# Editing a minibinder against a FlgN family protein

The target is a FlgN family protein from Dethiosulfovibrio.

Target sequence: MPVKLEDLVAGLLRQELDLYRLLRSRIDAELEAIDGDDMDLLMSILQEKQSIISRQELLMERWGDVSSELGISEGRDEPVFWKALASAVGERGYEALISRVREIQDLVSASIDFENVAQEKMAGKLSELRSRMSRVANGKKAVRGYMGSI

Starting binder: MSVREMRRQLRRLRRRYRRTGRLTREDLYFLFRGVEFFEEADPGDLDDPEIREFMDELEDFFEEIP

The predicted pose of the binder on its target:
């Protein structure tokens, strides 16, 4: 059954947006896990994020079908792809698709900002761990040295 | 995960950090568990040279990072 090119692209963009929304919710949960020192939850969230990224990578492969329908070899990262798409779907169809792309771009940008927040929280936690390790190592070395000299 | 396995993971992490200057969230998890291991260990656990060497290596790594 043939699918209109516009409907194919809209479906791919909808699936991509859904995956980025899911990823965003996991980033929110990640920030909370770091703040709460819940490292088991953090690892569970990281595994979920890896799964979402893998699903996104598979979804990206399907954009080759769009390039094939457009009769071009370039992927969606090239300006020529979007020019060809605009010509194929017309002005009104293209504007609807680009509105969805802008939504995705905004969500990606916000997600990057919150990933940077997570990285800064990690640096603070690492500083705390450094202090803890110094205290425990020094304590154990002192006890061991004292016991060994007796 | 055995202490020998933890030492191997630390060595891989150190090599990557020296090359890139970056630590991942998985690295944070590993380091957190490593510090907890020693916080929970008794002083006599250091009679095992594998555990003693791991403690020294972990402490050395924390001295490498800013």
């Amino acid at each position: 059954m043939p699918v209109k090119l516009e409907d194919l692209v809209a479906g791919l963009l909808r699936q991509e947006l859904d995956l980025y929304r899911l990823l965003r919710s996991r980033i929110d949960a990640e920030l909370e896990a770091i703040d709460g020192d819940d490292m088991d939850l953090l690892m569970s969230i990281l595994q979920e994020k890896q799964s979402i990224i893998s699903r996104q990578e598979l979804l990206m492969e399907r954009w080759g079908d769009v390039s094939s329908e457009l009769g071009i070899s370039e992927g969606r990262d090239e300006p020529v792809f979007w020019k060809a798409l605009a010509s194929a779907v017309g002005e009104r169809g293209y504007e609807a698709l680009i509105s969805r792309v802008r939504e995705i771009q905004d969500l990606v940008s916000a997600s990057i900002d919150f990933e940077n927040v997570a990285q800064e929280k990690m640096a603070g936690k690492l500083s705390e761990l450094r202090s803890r390790m110094s205290r425990v190592a020094n304590g154990k070395k002192a006890v061991r040295g004292y016991m060994g000299s007796i | 995960m055995s202490v020998r396995e933890m030492r191997r993971q630390l060595r891989r992490l150190r090599r990557r950090y020296r090359r890139t200057g970056r630590l991942t969230r998985e690295d944070l998890y590993f380091l957190f568990r490593g510090v907890e291991f020693f916080e929970e260990a008794d002083p006599g656990d250091l009679d095992d040279p594998e555990i003693r060497e791991f403690m020294d290596e972990l402490e050395d790594f924390f001295e490498e990072i800013p």

All structures here are computed, and every effect on binding is inferred from those models rather than measured.

## P43F and F62Y

The variant combining P43F and F62Y performs about as well as its parent, the starting design, in silico. In the binder's third helix, Pro43 touches target Val143, whereas phenylalanine finds no consistent partner. In the fourth helix, Tyr62 keeps the contacts of Phe62 with target Leu129, Arg130 and Met133 and adds Leu126, which binder Leu23 releases. Gains and losses may cancel, and neither edit is kept.

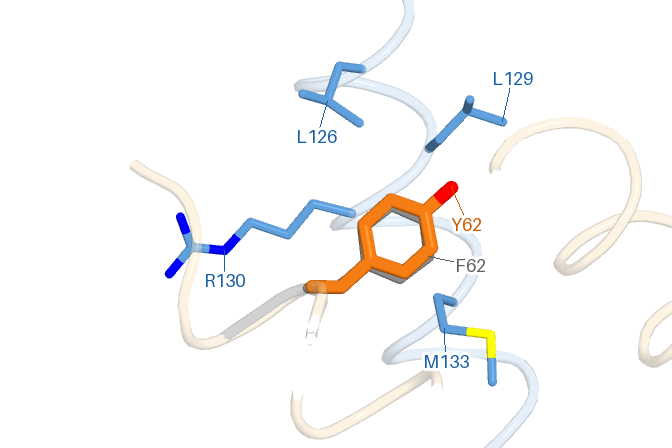
F62Y beside target Leu126, Leu129, Arg130 and Met133, with the old side chain gray, the new one orange and target residues blue. Here and below, any dashes link polar atoms that lie close in one sampled model; the text follows the consensus of the predictions, so the two can differ.

## E59L

E59L leaves the predicted performance essentially unchanged. Binder Glu59, in the fourth helix, lies against target Ala137 and forms a salt bridge with Lys141. Leucine gives up the bridge but reaches target Met133, as does binder Met55. Hydrophobic contact seems a fair exchange for the charge pair, and the parent stays.

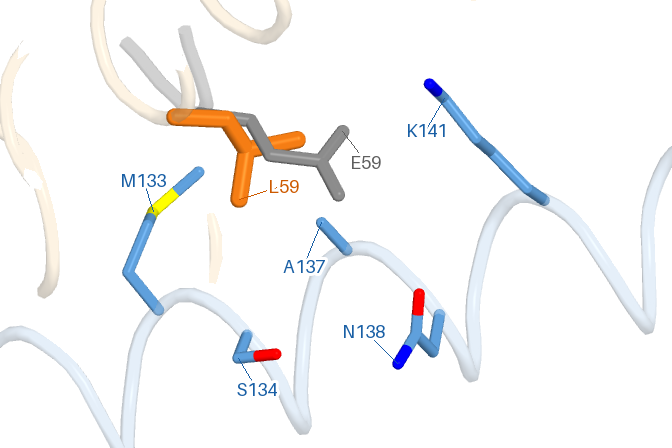
E59L with target Met133, Ala137 and Lys141.

## L31D and L46H

With L31D and L46H, the variant underperforms badly in silico. Binder Leu31, in the second helix, only grazes target Leu126 and Leu129, while binder Leu46, in the third, rests against Lys140 and Arg144. The variant cannot be placed reliably, so its contacts are unknown. A carboxylate near those leucines could be costly, but either edit may be responsible, and both are dropped.

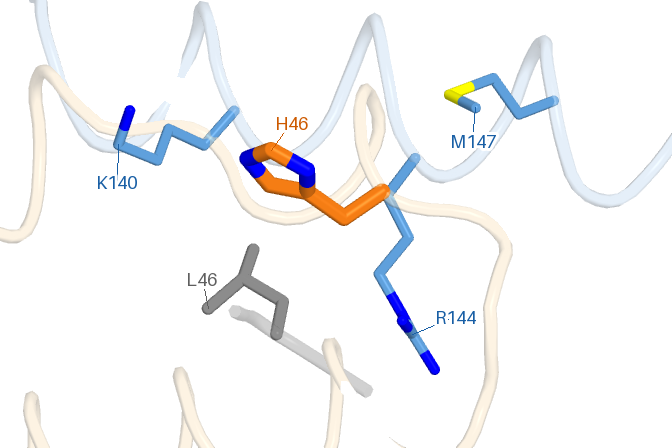
L46H near target Lys140, Arg144 and Met147, with the variant superposed on the parent's pose.

## Y29S

Y29S outperforms the parent in silico. Serine, in the binder's second helix, touches the same target residues as the tyrosine, Met39 and Met43. Its neighbours gain contacts: binder Arg25 reaches target Leu42, and binder Leu28 reaches Met39. Removing the bulky ring plausibly lets this helix settle more snugly. This variant becomes the parent.

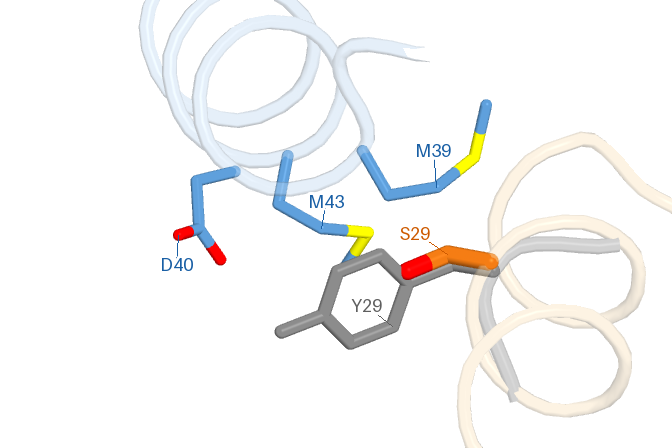
Y29S facing target Met39, Asp40 and Met43.

## L28N and I65F

Pairing L28N with I65F gives a variant that underperforms by a wide margin in silico. Binder Leu28 sits among target Met39, Met122, Lys125 and Leu126, and asparagine retains only Met122 and Leu126. Binder Ser29 also loses Met39. In the binder's tail, Phe65 reproduces the contacts of Ile65 with target Leu126 and Arg130. A polar amide in a greasy pocket is the likelier culprit, though the pair cannot prove it. Both are discarded.

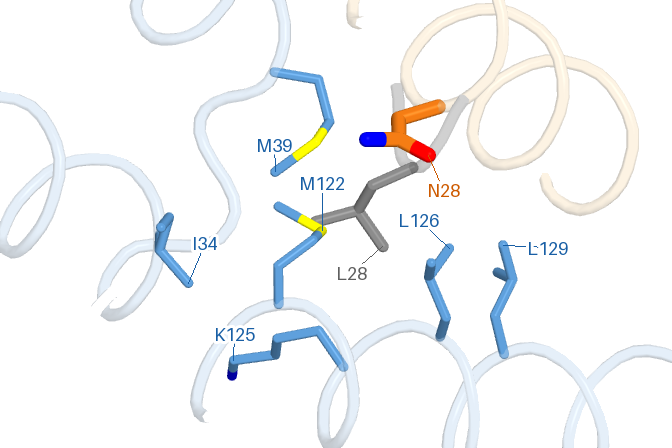
L28N among target Met39, Met122, Lys125 and Leu126.

## R25H

On its own, R25H sharply underperforms in silico. Binder Arg25, early in the second helix, forms salt bridges with target Glu30 and Glu115 and lies along Leu42, Leu46 and Met122. Histidine keeps only the leucines. Shorter and mostly uncharged, it presumably cannot satisfy the acidic pair, so arginine stays.

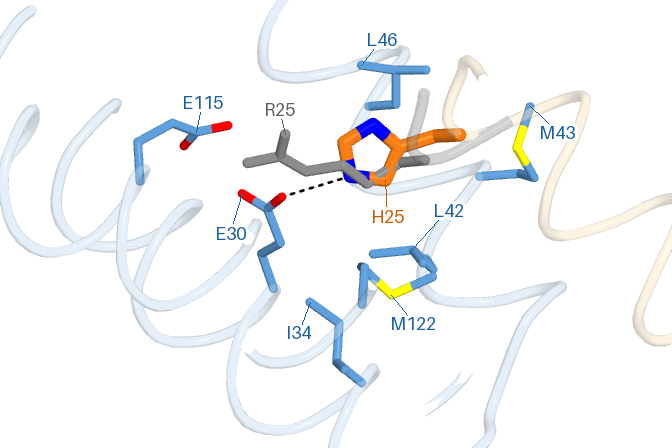
R25H with target Glu30, Leu42, Leu46, Glu115 and Met122.

## E26M and E39L

The variant carrying E26M and E39L falls far short of the parent in silico. Both sites lie in the binder's second helix. Met26 touches target Met43 and Leu46 just as Glu26 does. Leu39 stays near target Arg132 and Val136 but forfeits the salt bridge from Glu39 to Arg132, and contacts shift around binder positions 23 to 28. The lost bridge is a reasonable suspect, although neither edit is tested alone. Neither is retained.

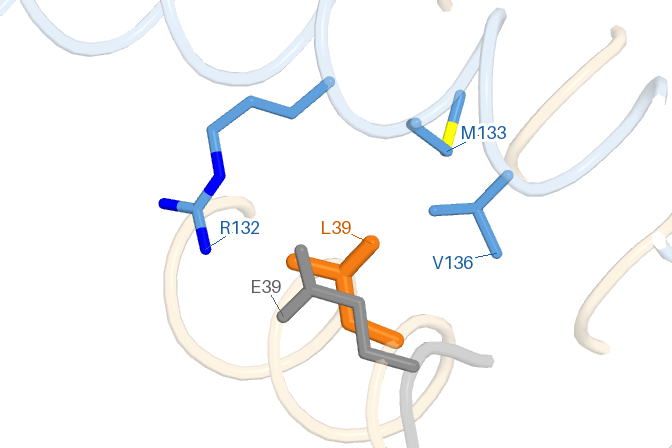
E39L beside target Arg132, Met133 and Val136.

## R25H and F62Y

R25H together with F62Y underperforms heavily in silico. Binder His25 again lacks the bridges to target Glu30 and Glu115, and now touches only target Leu46. Binder Tyr62 preserves the phenylalanine's contacts. Since R25H alone causes a large drop, it probably accounts for this one, and the parent stands.

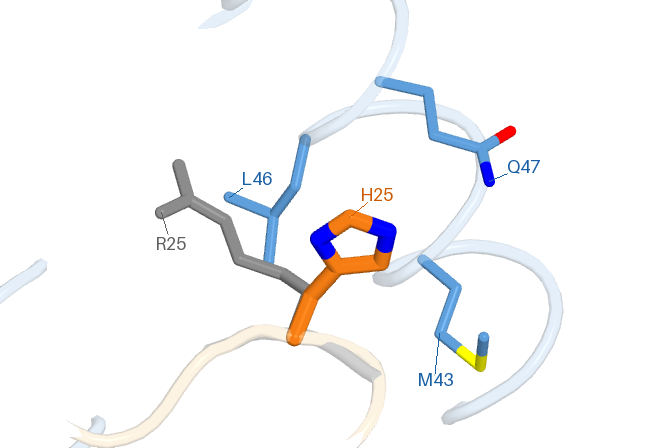
R25H near target Met43, Leu46 and Gln47, with the parent binder superposed on the new pose.

## F62L

In silico, F62L performs far below the parent. Binder Phe62 covers target Leu129, Met133 and part of Arg130. Leucine keeps the backbone hydrogen bond with Arg130 but no longer lies snugly against that residue, and binder Leu28 slips off target Met39. Hydrophobicity alone seems insufficient at a site that suits a broad, flat ring. The edit is rejected.

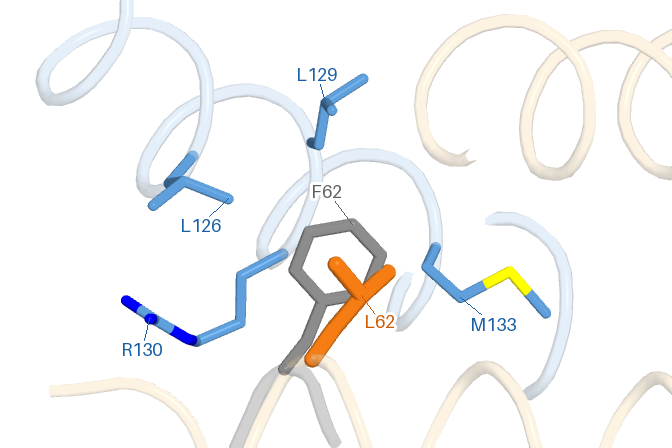
F62L against target Leu126, Leu129, Arg130 and Met133.

## P43E

P43E makes no appreciable difference in silico. Binder Pro43 has no stable partner in this parent, whereas glutamate forms a salt bridge with target Lys140 and touches Val143. A charge pair at the edge of the interface may gain little over contact with water. Proline remains.

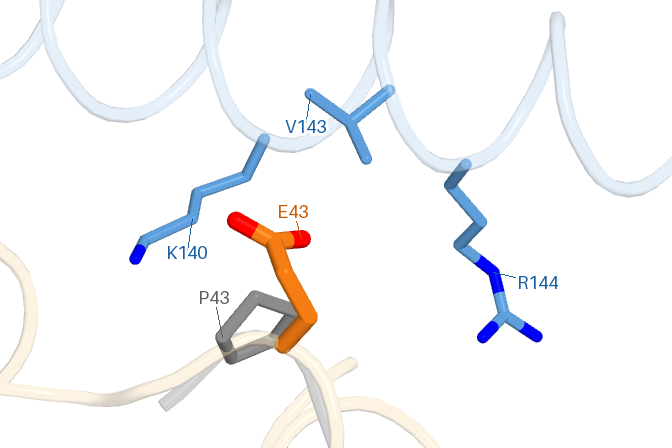
P43E with target Lys140, Val143 and Arg144.

## G44W

The G44W variant is level with the parent in silico. Gly44, in the binder's third helix, makes no lasting target contact. Tryptophan reaches target Arg144 and Met147, while binder Met55 loses Lys140. Extra surface at this rim apparently adds little, and the edit is not kept.

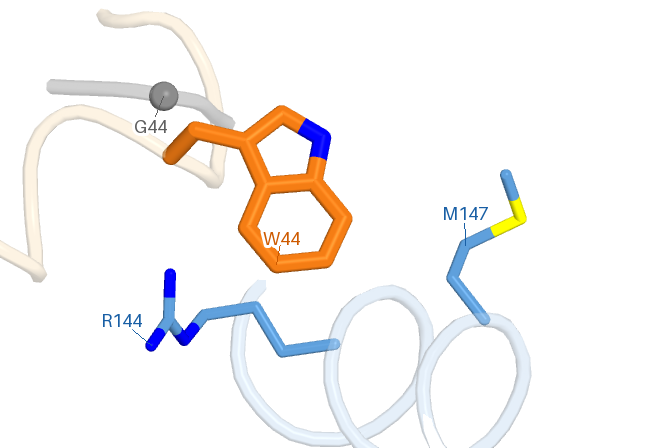
G44W beside target Arg144 and Met147.

## R25K

With R25K, the variant outperforms its parent in silico. Binder Lys25 keeps the salt bridges to target Glu30 and Glu115 and the contacts with Leu46 and Met122, trading Leu42 for a closer fit against Glu30. It remains near the like charge of target Lys49. Unlike histidine, lysine preserves a positive charge on a long arm, and its slimmer tip may fit better than arginine's. It is carried forward into the new parent.

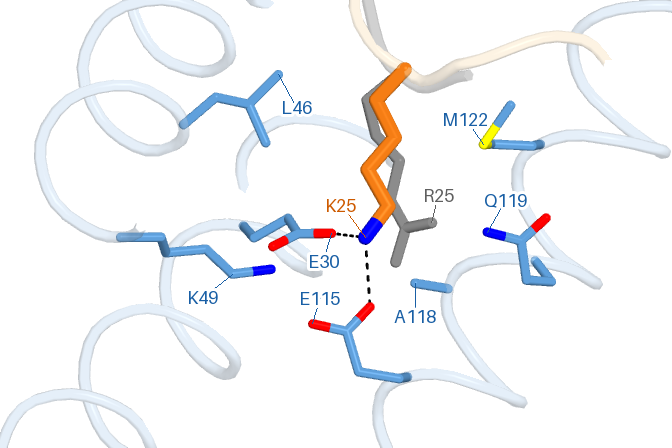
R25K among target Glu30, Leu46, Lys49, Glu115 and Met122.

## F62L with Lys25 in place

F62L underperforms this parent severely in silico as well. This time binder Leu62 holds target Arg130 and Met133 but loses Leu129. In both backgrounds leucine covers only part of the patch, which suggests that the ring's breadth matters. Phenylalanine stays.

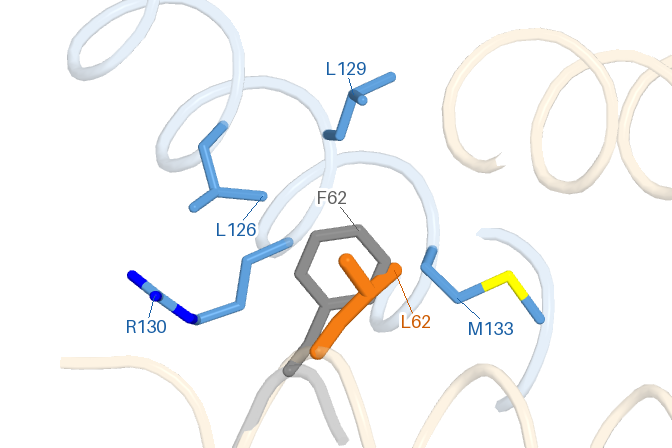
F62L in the Lys25 background, with target Leu129, Arg130 and Met133.

## I65L

I65L roughly matches the parent in silico. Both residues, in the binder's tail, make a backbone hydrogen bond with target Arg130, and leucine also touches Leu126. A backbone interaction should be fairly indifferent to such a conservative swap. The parent is unchanged.

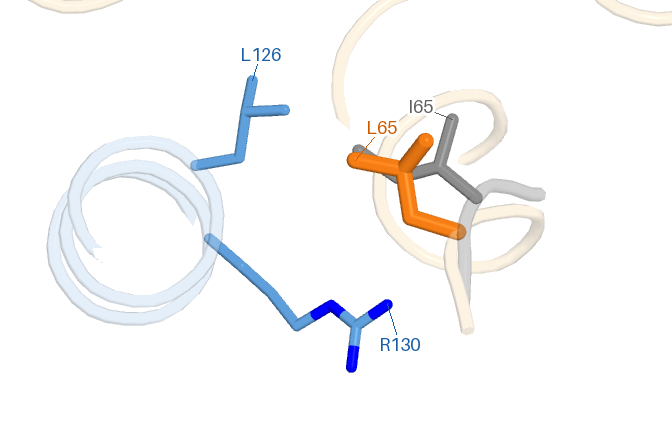
I65L near target Leu126 and Arg130.

## L23V and E26P

Together, L23V and E26P outperform the parent in silico. Val23, in the loop before the binder's second helix, touches target Leu126 as leucine does. Pro26 likewise inherits the glutamate's contacts with target Met43 and Leu46, so the contacts do not explain the gain. Proline could stabilize the helix's first turn while removing a charge from a hydrophobic surface, but credit cannot be divided between the edits. Both pass into the new parent.

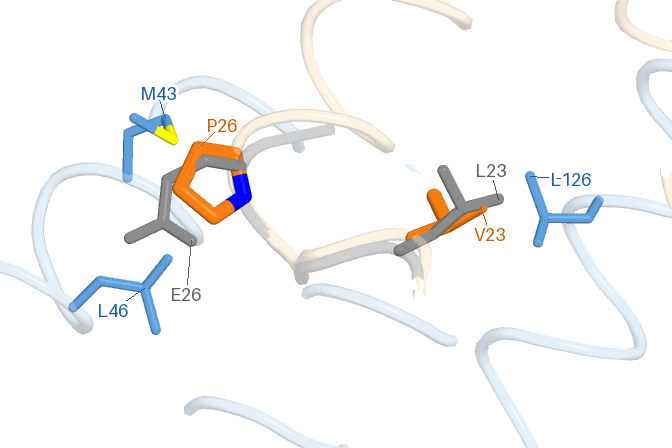
E26P and L23V with target Met43, Leu46 and Leu126.

## D42N and L46V

Combining D42N and L46V neither helps nor hurts noticeably in silico. Binder position 42, in a loop, only brushes target Lys140 as either aspartate or asparagine. Binder Val46 maintains the leucine's contact with that lysine. Little changes at the interface, and neither edit is adopted.

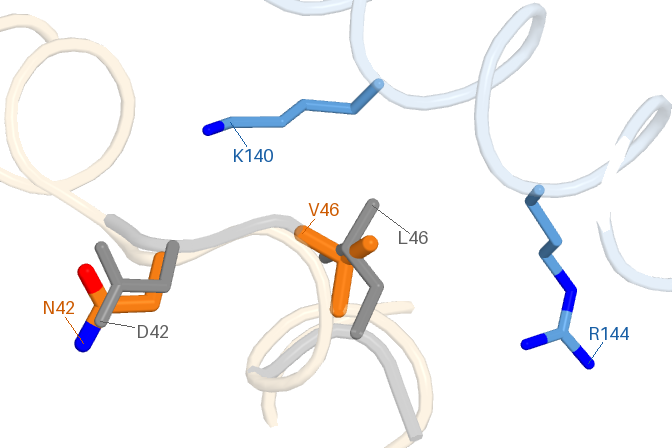
L46V and D42N near target Lys140 and Arg144.

## L46W

L46W also comes out on a par with the parent in silico. Binder Trp46 keeps target Lys140 and adds Val136, but binder Phe38 loses Val136 and Met55 loses target Lys141. The larger ring seems merely to redistribute contact, so leucine stays.

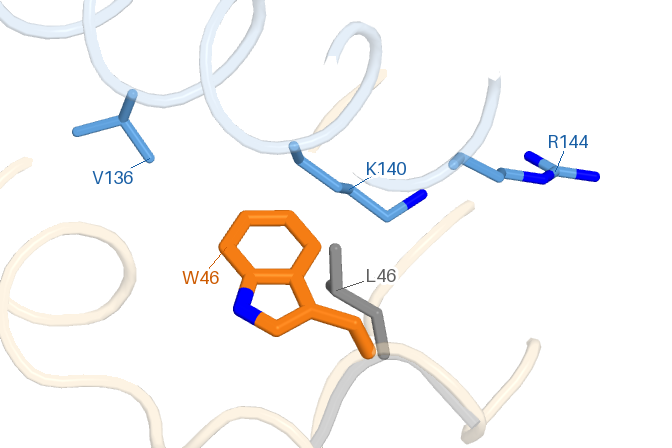
L46W with target Val136, Lys140 and Arg144.

## L28Q

The L28Q variant underperforms in silico. Binder Gln28 makes a hydrogen bond to the backbone of target Met122 and still touches Leu126, but loses the leucine's contacts with Met39 and Lys125. Binder Phe32 also leaves Lys125. The new bond apparently cannot repay the lost hydrophobic contact, in keeping with the earlier asparagine variant. Leucine is retained.

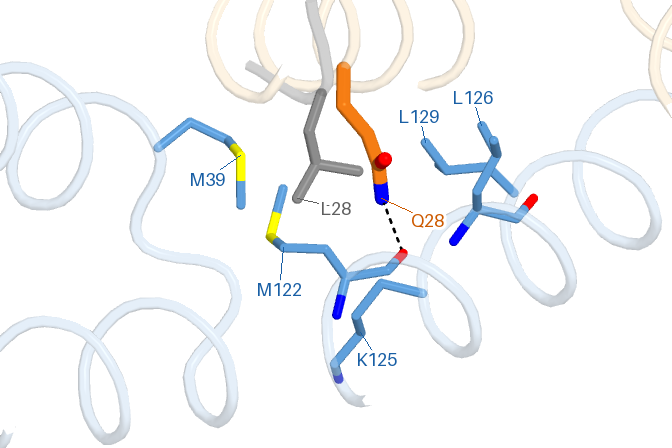
L28Q among target Met39, Met122, Lys125 and Leu126.

## P26F and P66T

P26F with P66T underperforms the parent in silico. Binder Phe26 keeps target Met43 and Leu46 and adds Gln50. At the binder's C-terminus, Thr66 touches target Arg130, but the backbone hydrogen bonds to that arginine from binder positions 62, 65 and 66 disappear. A loosened tail could explain the decline, as could losing proline at the start of the second helix. Both edits are dropped.

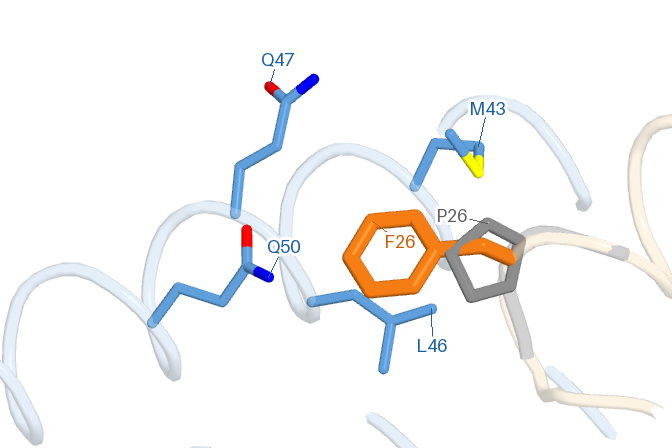
P26F beside target Met43, Leu46, Gln47 and Gln50.

## The resulting design

The best design carries L23V, R25K, E26P and Y29S. It far outperforms the starting binder in silico, and its interface is predicted with confidence.

Final sequence: MSVREMRRQLRRLRRRYRRTGRVTKPDLSFLFRGVEFFEEADPGDLDDPEIREFMDELEDFFEEIP

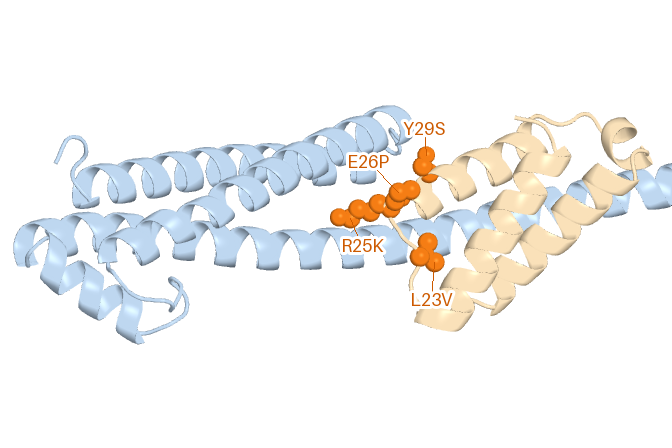
The whole final complex, with the target pale blue, the binder pale orange and side chains that differ from the start as orange spheres.

## What this target wants

The predictions favor a long, positively charged side chain at binder position 25, bridging target Glu30 and Glu115. Lysine does best of those tried, and histidine fares poorly. Position 28 suits a hydrophobic residue such as leucine among target Met39, Met122 and Leu126, while position 29 does better with a small serine than with tyrosine. Val23 and Pro26 are favored as a pair. Position 62 wants an aromatic ring across target Leu129, Arg130 and Met133.

Binder Phe32, Val35, Phe38, Met55 and Leu58 complete the modelled hydrophobic face, though none is tested by an edit. The salt bridge from binder Glu39 to target Arg132 and the tail's backbone bonds to Arg130 look worth preserving, on the weaker evidence of paired edits.

The models argue against polar amides at binder position 28, leucine at 62, and the combination of Asp31 and His46. Added bulk or charge at binder positions 43 and 44, or a larger ring at 46, can make new contacts but brings no predicted gain in binding.